# Mutational analysis of a minibinder to phage tail assembly chaperone G

A leucine near the end of a helix marked the binding site on the target, phage tail assembly chaperone G from Bacillaceae, offering both a side chain for packing and a backbone for hydrogen bonding. Nonpolar residues and acidic side chains lay around it. All structures and binding effects described here, however plausible, were computed rather than measured.

Target sequence: MIKLTLRNPETGKNNTYTETFVSSRHLREVVEFGTKTEKGELNEVEQLDEMITIVASAFSSENVTYDSILDGLSSNKLNETLDGIMTQILGGSDEDDESGKQKAEHTKSH

Starting binder, 82 residues: NRRLRRAARLTAEAARRVARHPEDEFIQEVYDLTVRVLGKLQRADKHAGEMSRAEREWFRTRADFLFALIDFLFRLDDEADQ

The two are predicted to dock like this:
């Protein structure tokens, strides 16, 4: 389960979005992001762009987009919020015990 | 300080798993990740006085993310062994 609160810049109102199911595709993307980042394969701008893209795709709501994330989070909270959501994706998969299998021999139990 | 100890424990665990399966590229990559995270935390600890409050807070959230990643990768490795 993941949760994101964005400020609507036109109204000033906060909207909270929740996903109770995060697919193994998004979990794989988070894992790949984390490993690429630690190998030094992404600069800071590339890291930010990948985090926003992953988070936007993880929410089914059309109101959670690359732009709405950038516009709806304060600049000093952006990285912290994105890291937190990716942490939730990694920890929130307890409800889906087959998600995110990287050792190929056990992925057949989808 | 607690994060340093956690990173050291994760690195030691990854090393034991590499020793059990030295041909396994997946667990070798997990070990390499643990070494990098531990090194980052050691540097941040040595340079903590040079970081702003906001920088320290963001670094802590990134460290917690990386710990979650390593824990997840260990769970994948456990499932492959069982």
């Amino acid at each position: 389960m993941i949760k994101l609160t964005l400020r609507n810049p036109e109204t000033g109102k906060n909207n909270t979005y929740t996903e109770t199911f995060v697919s193994s595709r998004h979990l794989r993307e988070v894992v790949e992001f984390g490993t690429k980042t630690e190998k030094g394969e992404l600069n800071e701008v590339e890291q930010l762009d990948e985090m926003i893209t992953i988070v936007a795709s993880a929410f089914s709501s059309e109101n959670v987009t690359y732009d709405s994330i950038l516009d709806g989070l304060s600049s000093n909270k952006l990285n912290e919020t994105l890291d937190g959501i990716m942490t939730q994706i990694l920890g929130g998969s307890d409800e889906d015990d087959e998600s995110g299998k990287q050792k190929a021999e056990h992925t057949k139990s989808h | 300080n607690r994060r340093l100890r956690r990173a050291a424990r994760l690195t030691a665990e990854a090393a034991r798993r590499v020793a059990r399966h030295p041909e396994d590229e997946f667990i070798q990559e997990v070990y390499d990740l643990t070494v990098r995270v531990l090194g980052k935390l050691q540097r941040a600890d040595k340079h903590a006085g040079e970081m702003s409050r906001a920088e320290r807070e963001w670094f802590r959230t990134r460290a917690d993310f990386l710990f979650a990643l390593i824990d997840f990768l260990f769970r994948l490795d456990d499932e492959a062994d069982q």

The binder engaged the site through helices 2 and 3, with its Phe65, Ala68, Leu69 and Phe72 gathered around that leucine, target Leu90. Each variant was compared with its parent, the best design up to that point.

## 1. Glu29Leu

Binder Glu29, on helix 2, only grazed target Lys39. With leucine there, predicted binding was worse than the parent's. Leu29 found no lasting contact, and binder Arg36 lost its hydrogen bond to the backbone of target Glu38, a possible cause. The parent was kept.

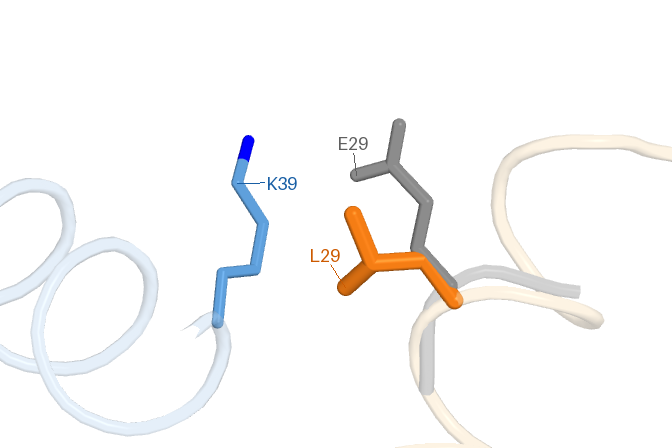
Glu29Leu near target Lys39, with the old side chain in gray, the new one in orange and the target in blue. Each close-up shows one of several predicted models, with close polar atoms joined by dashes; only those that persist from model to model count as bonds in the text.

## 2. Arg62Lys

Binder Arg62, on helix 3, lay against target Asp83 in a salt bridge. When lysine was introduced, the modelled complex was far weaker. The binder could not be placed reliably, suggesting that positive charge alone did not reproduce arginine's role. The mutation was dropped.

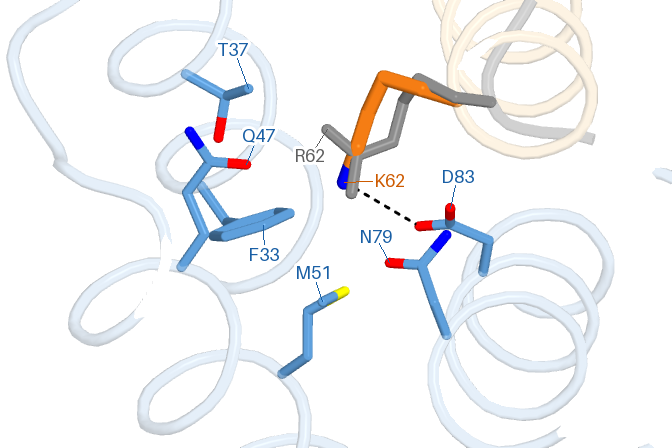
Arg62Lys with target residues including Phe33, Asn79 and Asp83.

## 3. Arg62His

The same arginine, paired with target Asp83, became histidine. Predicted affinity diminished sharply. His62 formed a hydrogen bond to Asp83 in place of the salt bridge, and the binder shifted, perhaps to accommodate the shorter side chain. Arginine was retained.

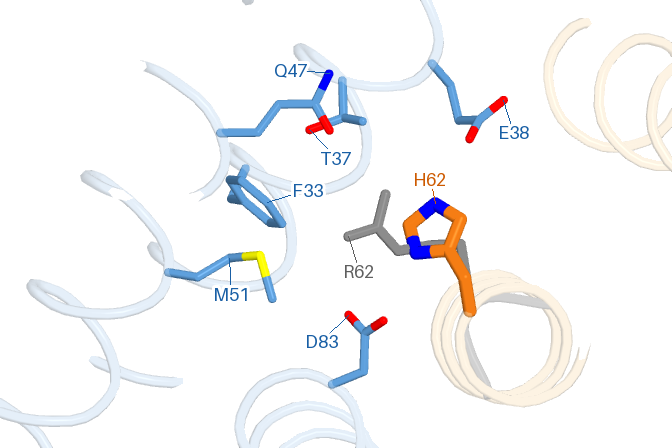
Arg62His with target residues including Phe33, Glu38 and Asp83.

## 4. His21Phe

Binder His21 sat in a loop without persistent target contact. The phenylalanine variant's computed affinity increased, and it became the parent.

Phe21 also stayed clear of the target, but the binder shifted, bringing its Phe26 against target Leu27, Arg28 and Val31. Binder Arg36 lost its backbone hydrogen bond, and Trp58 and Arg62 lost some packing. Any benefit was probably indirect, through burial of the Phe26 ring.

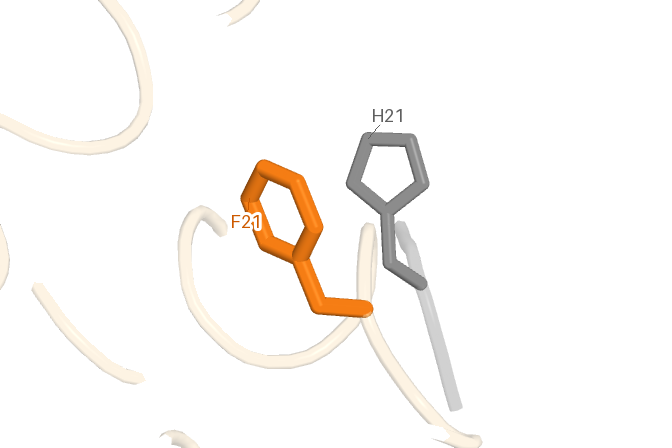
His21Phe, with the old binder overlaid on the new pose and no target residue near enough to draw.

## 5. Val37Met

Binder Val37, on helix 2, rested against target Glu38. With methionine, predicted binding was about equivalent to that of the parent, which was kept. Met37 met the same glutamate. As the binder shifted, its Phe65 reached target Thr87 while its Arg62 lost a salt bridge to Glu38, changes that may have cancelled.

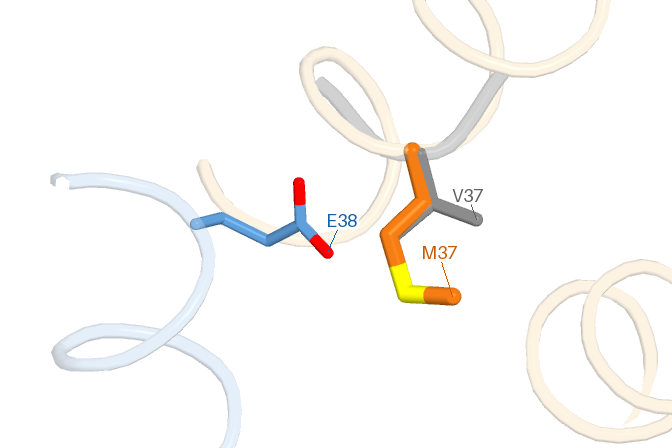
Val37Met beside target Glu38, with the old binder overlaid on the new pose.

## 6. Phe26Gln and Glu57Arg

Binder Phe26, on helix 2, covered target Leu27, Arg28 and Val31, while Glu57, on helix 3, lay near the like-charged target Glu80. When both were replaced, the modelled complex was much weaker, and the pair was discarded.

Arg57 gained a salt bridge to Glu80, but Gln26 only brushed the target, and binder Glu29 lost its packing with Val31 and hydrogen bond to Thr35. These losses may have outweighed the new charge pair, although neither mutation was tested alone.

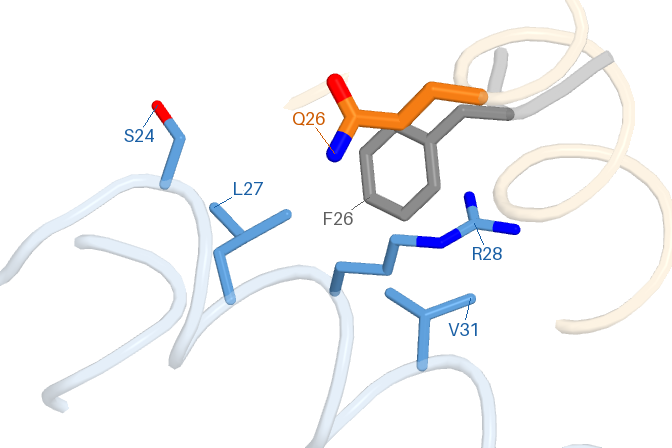
Phe26Gln with target Ser24, Leu27, Arg28 and Val31.

## 7. Glu29Trp and Arg62Lys

In this parent, binder Glu29 touched target Val31 and hydrogen-bonded to Thr35, close to the acidic Glu32. Binder Arg62 formed salt bridges with target Glu38 and Asp83. With both mutations, predicted affinity fell steeply. Trp29 lay against Val31 and Glu32 without the hydrogen bond, and Lys62 paired only with Asp83. Either loss could have contributed, and the parent stood.

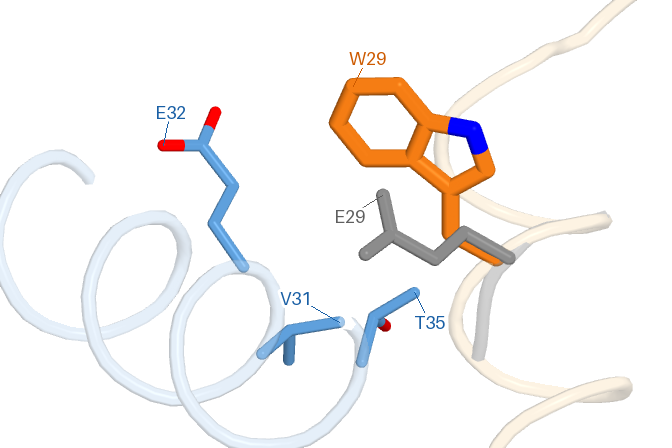
Glu29Trp with target Val31, Glu32 and Thr35, the old binder overlaid on the new pose.

## 8. Glu29Trp and Leu33Glu

Binder Glu29 engaged target Val31 and Thr35, and Leu33, one turn along, contacted Val31, Gly34 and Glu38. The double variant's computed affinity decreased greatly, and it was set aside. No dependable arrangement emerged, so repulsion between binder Glu33 and target Glu38 remained only a conjecture.

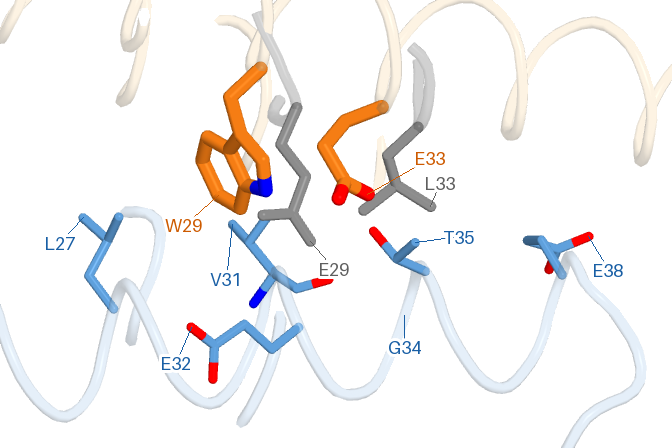
Glu29Trp and Leu33Glu overlaid on the parent's pose, with target residues including Val31, Thr35 and Glu38.

## 9. Glu29Leu

Leucine again replaced binder Glu29, which was now hydrogen-bonded to target Thr35. Predicted binding was far worse than the parent's. The binder sat differently, with Leu29 merely skimming target Thr35 and Lys39. A leucine side chain cannot accept a hydrogen bond, so the result suggested that polarity mattered here. Glutamate was retained.

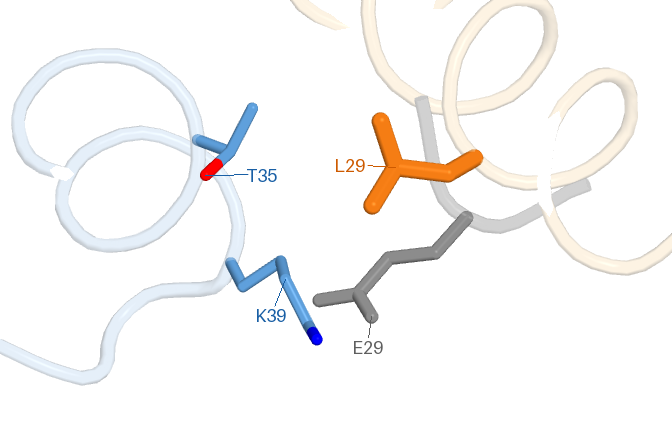
Glu29Leu with target Thr35 and Lys39, the old binder overlaid on the new pose.

## 10. Ala68Tyr and Phe72Leu

On binder helix 3, Ala68 touched target Leu90 and Phe72 touched target Leu27. When both were mutated, the modelled complex was much weaker, and the parent remained.

Leu72 kept the Leu27 contact, and Tyr68 spread over target Thr87, Leu90 and Gly91. The binder shifted, separating its Leu33 from target Val31 and its Phe65 from target Val30. Tyrosine's bulk may have displaced the helices, but its effect was not isolated.

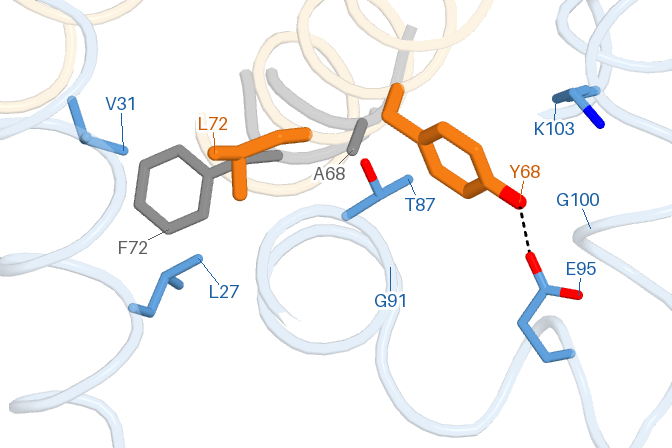
Ala68Tyr and Phe72Leu with target residues including Leu27, Thr87 and Gly91.

## 11. Ala44Pro

Binder Ala44, on helix 2, had no stable target contact. With proline, predicted affinity was greatly diminished. Pro44 likewise made no lasting contact, yet the binder docked differently. Proline lacks the backbone amide hydrogen that a helix uses, so it plausibly distorted helix 2. Alanine was kept.

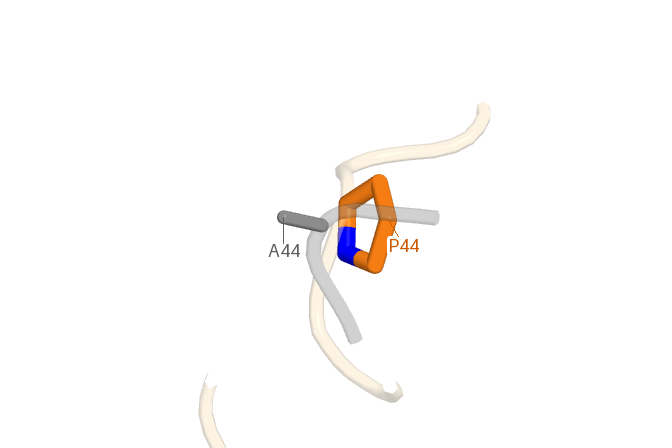
Ala44Pro, with the old binder overlaid on the new pose and no target residue in range.

## 12. Thr61Arg

Binder Thr61, on helix 3, leaned on target Glu80. The arginine variant's computed affinity increased. Arg61 preserved that packing and added a salt bridge to target Asp83, so a long, positive side chain appeared to suit this acidic patch. The mutation was carried forward alongside His21Phe.

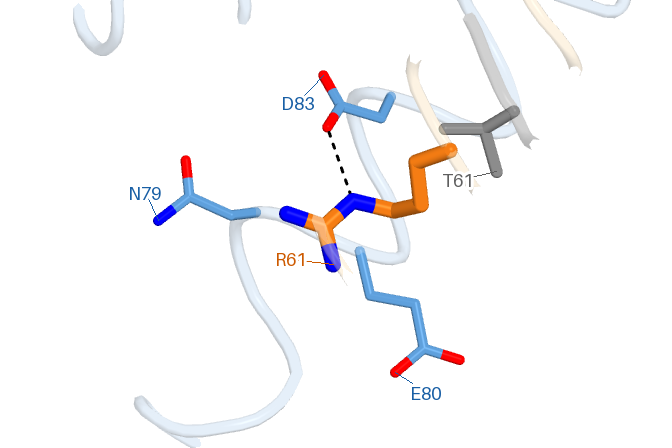
Thr61Arg with target Asn79, Glu80 and Asp83.

## 13. Glu29Phe and Leu69Arg

Binder Glu29 contacted target Val31 and Thr35, while Leu69, on helix 3, lay against target Leu90. With both replaced, predicted binding was far worse than the parent's. The binder's position could not be resolved. Removing a hydrogen-bond acceptor and placing a charge in a nonpolar cluster were both plausible causes. Neither mutation was adopted.

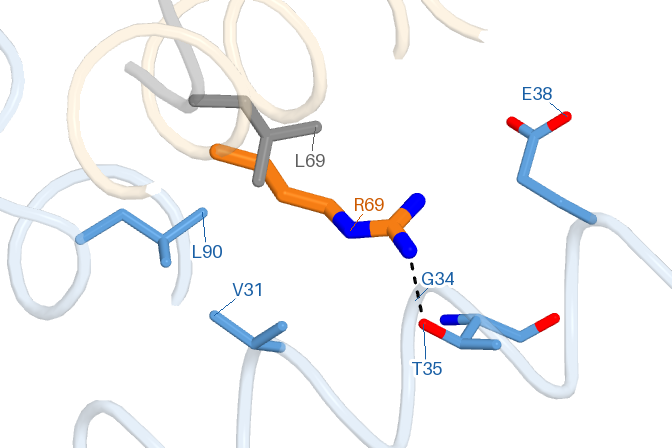
Leu69Arg with target residues including Val31, Glu38 and Leu90.

## 14. Arg61Tyr

Binder Arg61 lay along target Glu80 and paired with Asp83. When tyrosine was introduced, the modelled complex was far weaker. Like threonine, Tyr61 touched Glu80 but offered no salt bridge, supporting a role for positive charge here. Arginine stayed.

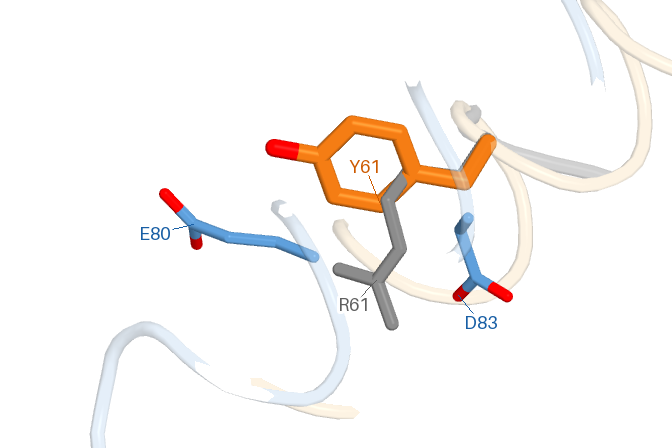
Arg61Tyr with target Glu80 and Asp83, the old binder overlaid on the new pose.

## 15. Glu29Leu and Phe72Leu

Leucines replaced binder Glu29, beside target Val31 and Thr35, and binder Phe72, beside target Leu27. Predicted affinity dropped sharply, and the parent was kept. The variant had no reliable docked position. Glu29Leu alone had been damaging in earlier parents, making it the likelier cause.

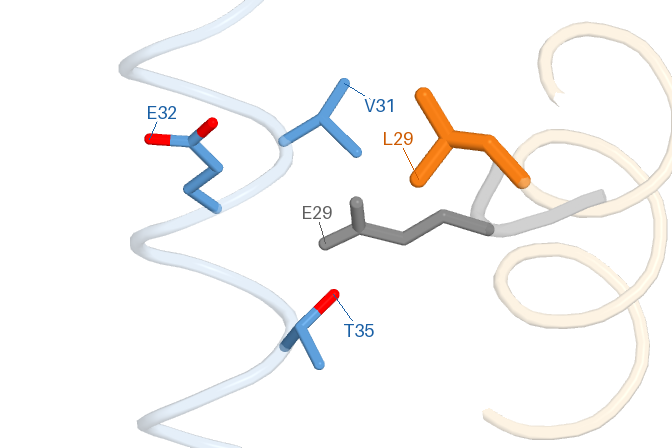
Glu29Leu overlaid on the parent's pose, with target Val31, Glu32 and Thr35.

## 16. Val37Met

Binder Val37, still against target Glu38, became methionine in the Arg61 background. The variant's computed affinity was roughly maintained. Met37 kept that contact, binder Arg62 regained a salt bridge to target Asp83, and Phe65 reached target Thr87. The contacts did not explain why these additions brought no clear gain. Valine was retained.

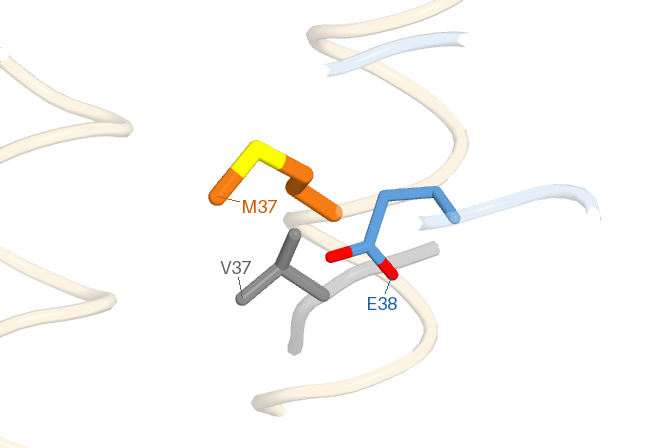
Val37Met beside target Glu38.

## 17. Arg62Glu and Phe72Leu

Binder Arg62 formed a salt bridge with target Glu38, and Phe72 rested on target Leu27. With both mutations, predicted binding was better than the parent's, and both were adopted.

Leu72 still touched Leu27, while Glu62 placed a negative charge near Glu38. Binder Phe65 gained contact with target Thr87, and Phe26 lost contact with Leu27. These changes did not readily explain the improvement, particularly as like charges should repel, and neither mutation could be credited alone.

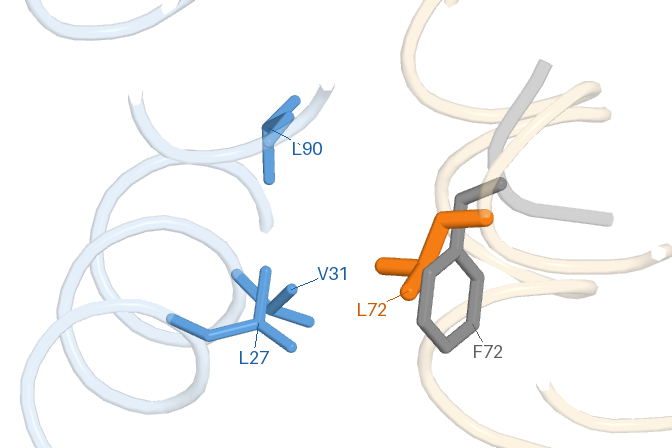
Phe72Leu with target Leu27, Val31 and Leu90.

## Final design and interface requirements

Variant 17 was the best overall. It carried His21Phe, Thr61Arg, Arg62Glu and Phe72Leu, and was predicted to bind far better than the starting design, with a confidently modelled interface.

Final sequence: NRRLRRAARLTAEAARRVARFPEDEFIQEVYDLTVRVLGKLQRADKHAGEMSRAEREWFRREADFLFALIDLLFRLDDEADQ

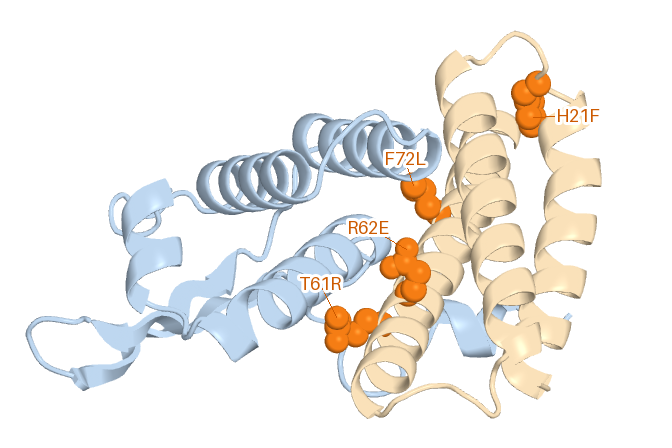
The final complex, with the target in pale blue, the binder in pale orange and side chains differing from the start as orange spheres.

The predictions favored a nonpolar core with polar contacts at its edges. Binder Phe65, a small Ala68 and Leu69 enclosed target Leu90, whose backbone hydrogen-bonded to binder Arg75. Binder Phe26, Val30 and Leu33 covered target Val31, and either phenylalanine or leucine at position 72 reached target Leu27. At the edges, the clearest preferences were for binder Glu29, hydrogen-bonded to target Thr35, and binder Arg61, paired with target Asp83. Binder Lys40 supplied a salt bridge to target Glu38, and phenylalanine at loop position 21 appeared to help indirectly.

The predictions disfavored hydrophobic replacements for binder Glu29, tyrosine at position 61 and proline at position 44. Variants with polar residues at positions 26, 33 or 69, or added bulk at 68, also fared poorly, although each carried a second mutation. Position 62 followed no simple charge rule: lysine and histidine were disfavored in the starting design, whereas glutamate was accepted alongside Leu72 once Arg61 had engaged target Asp83.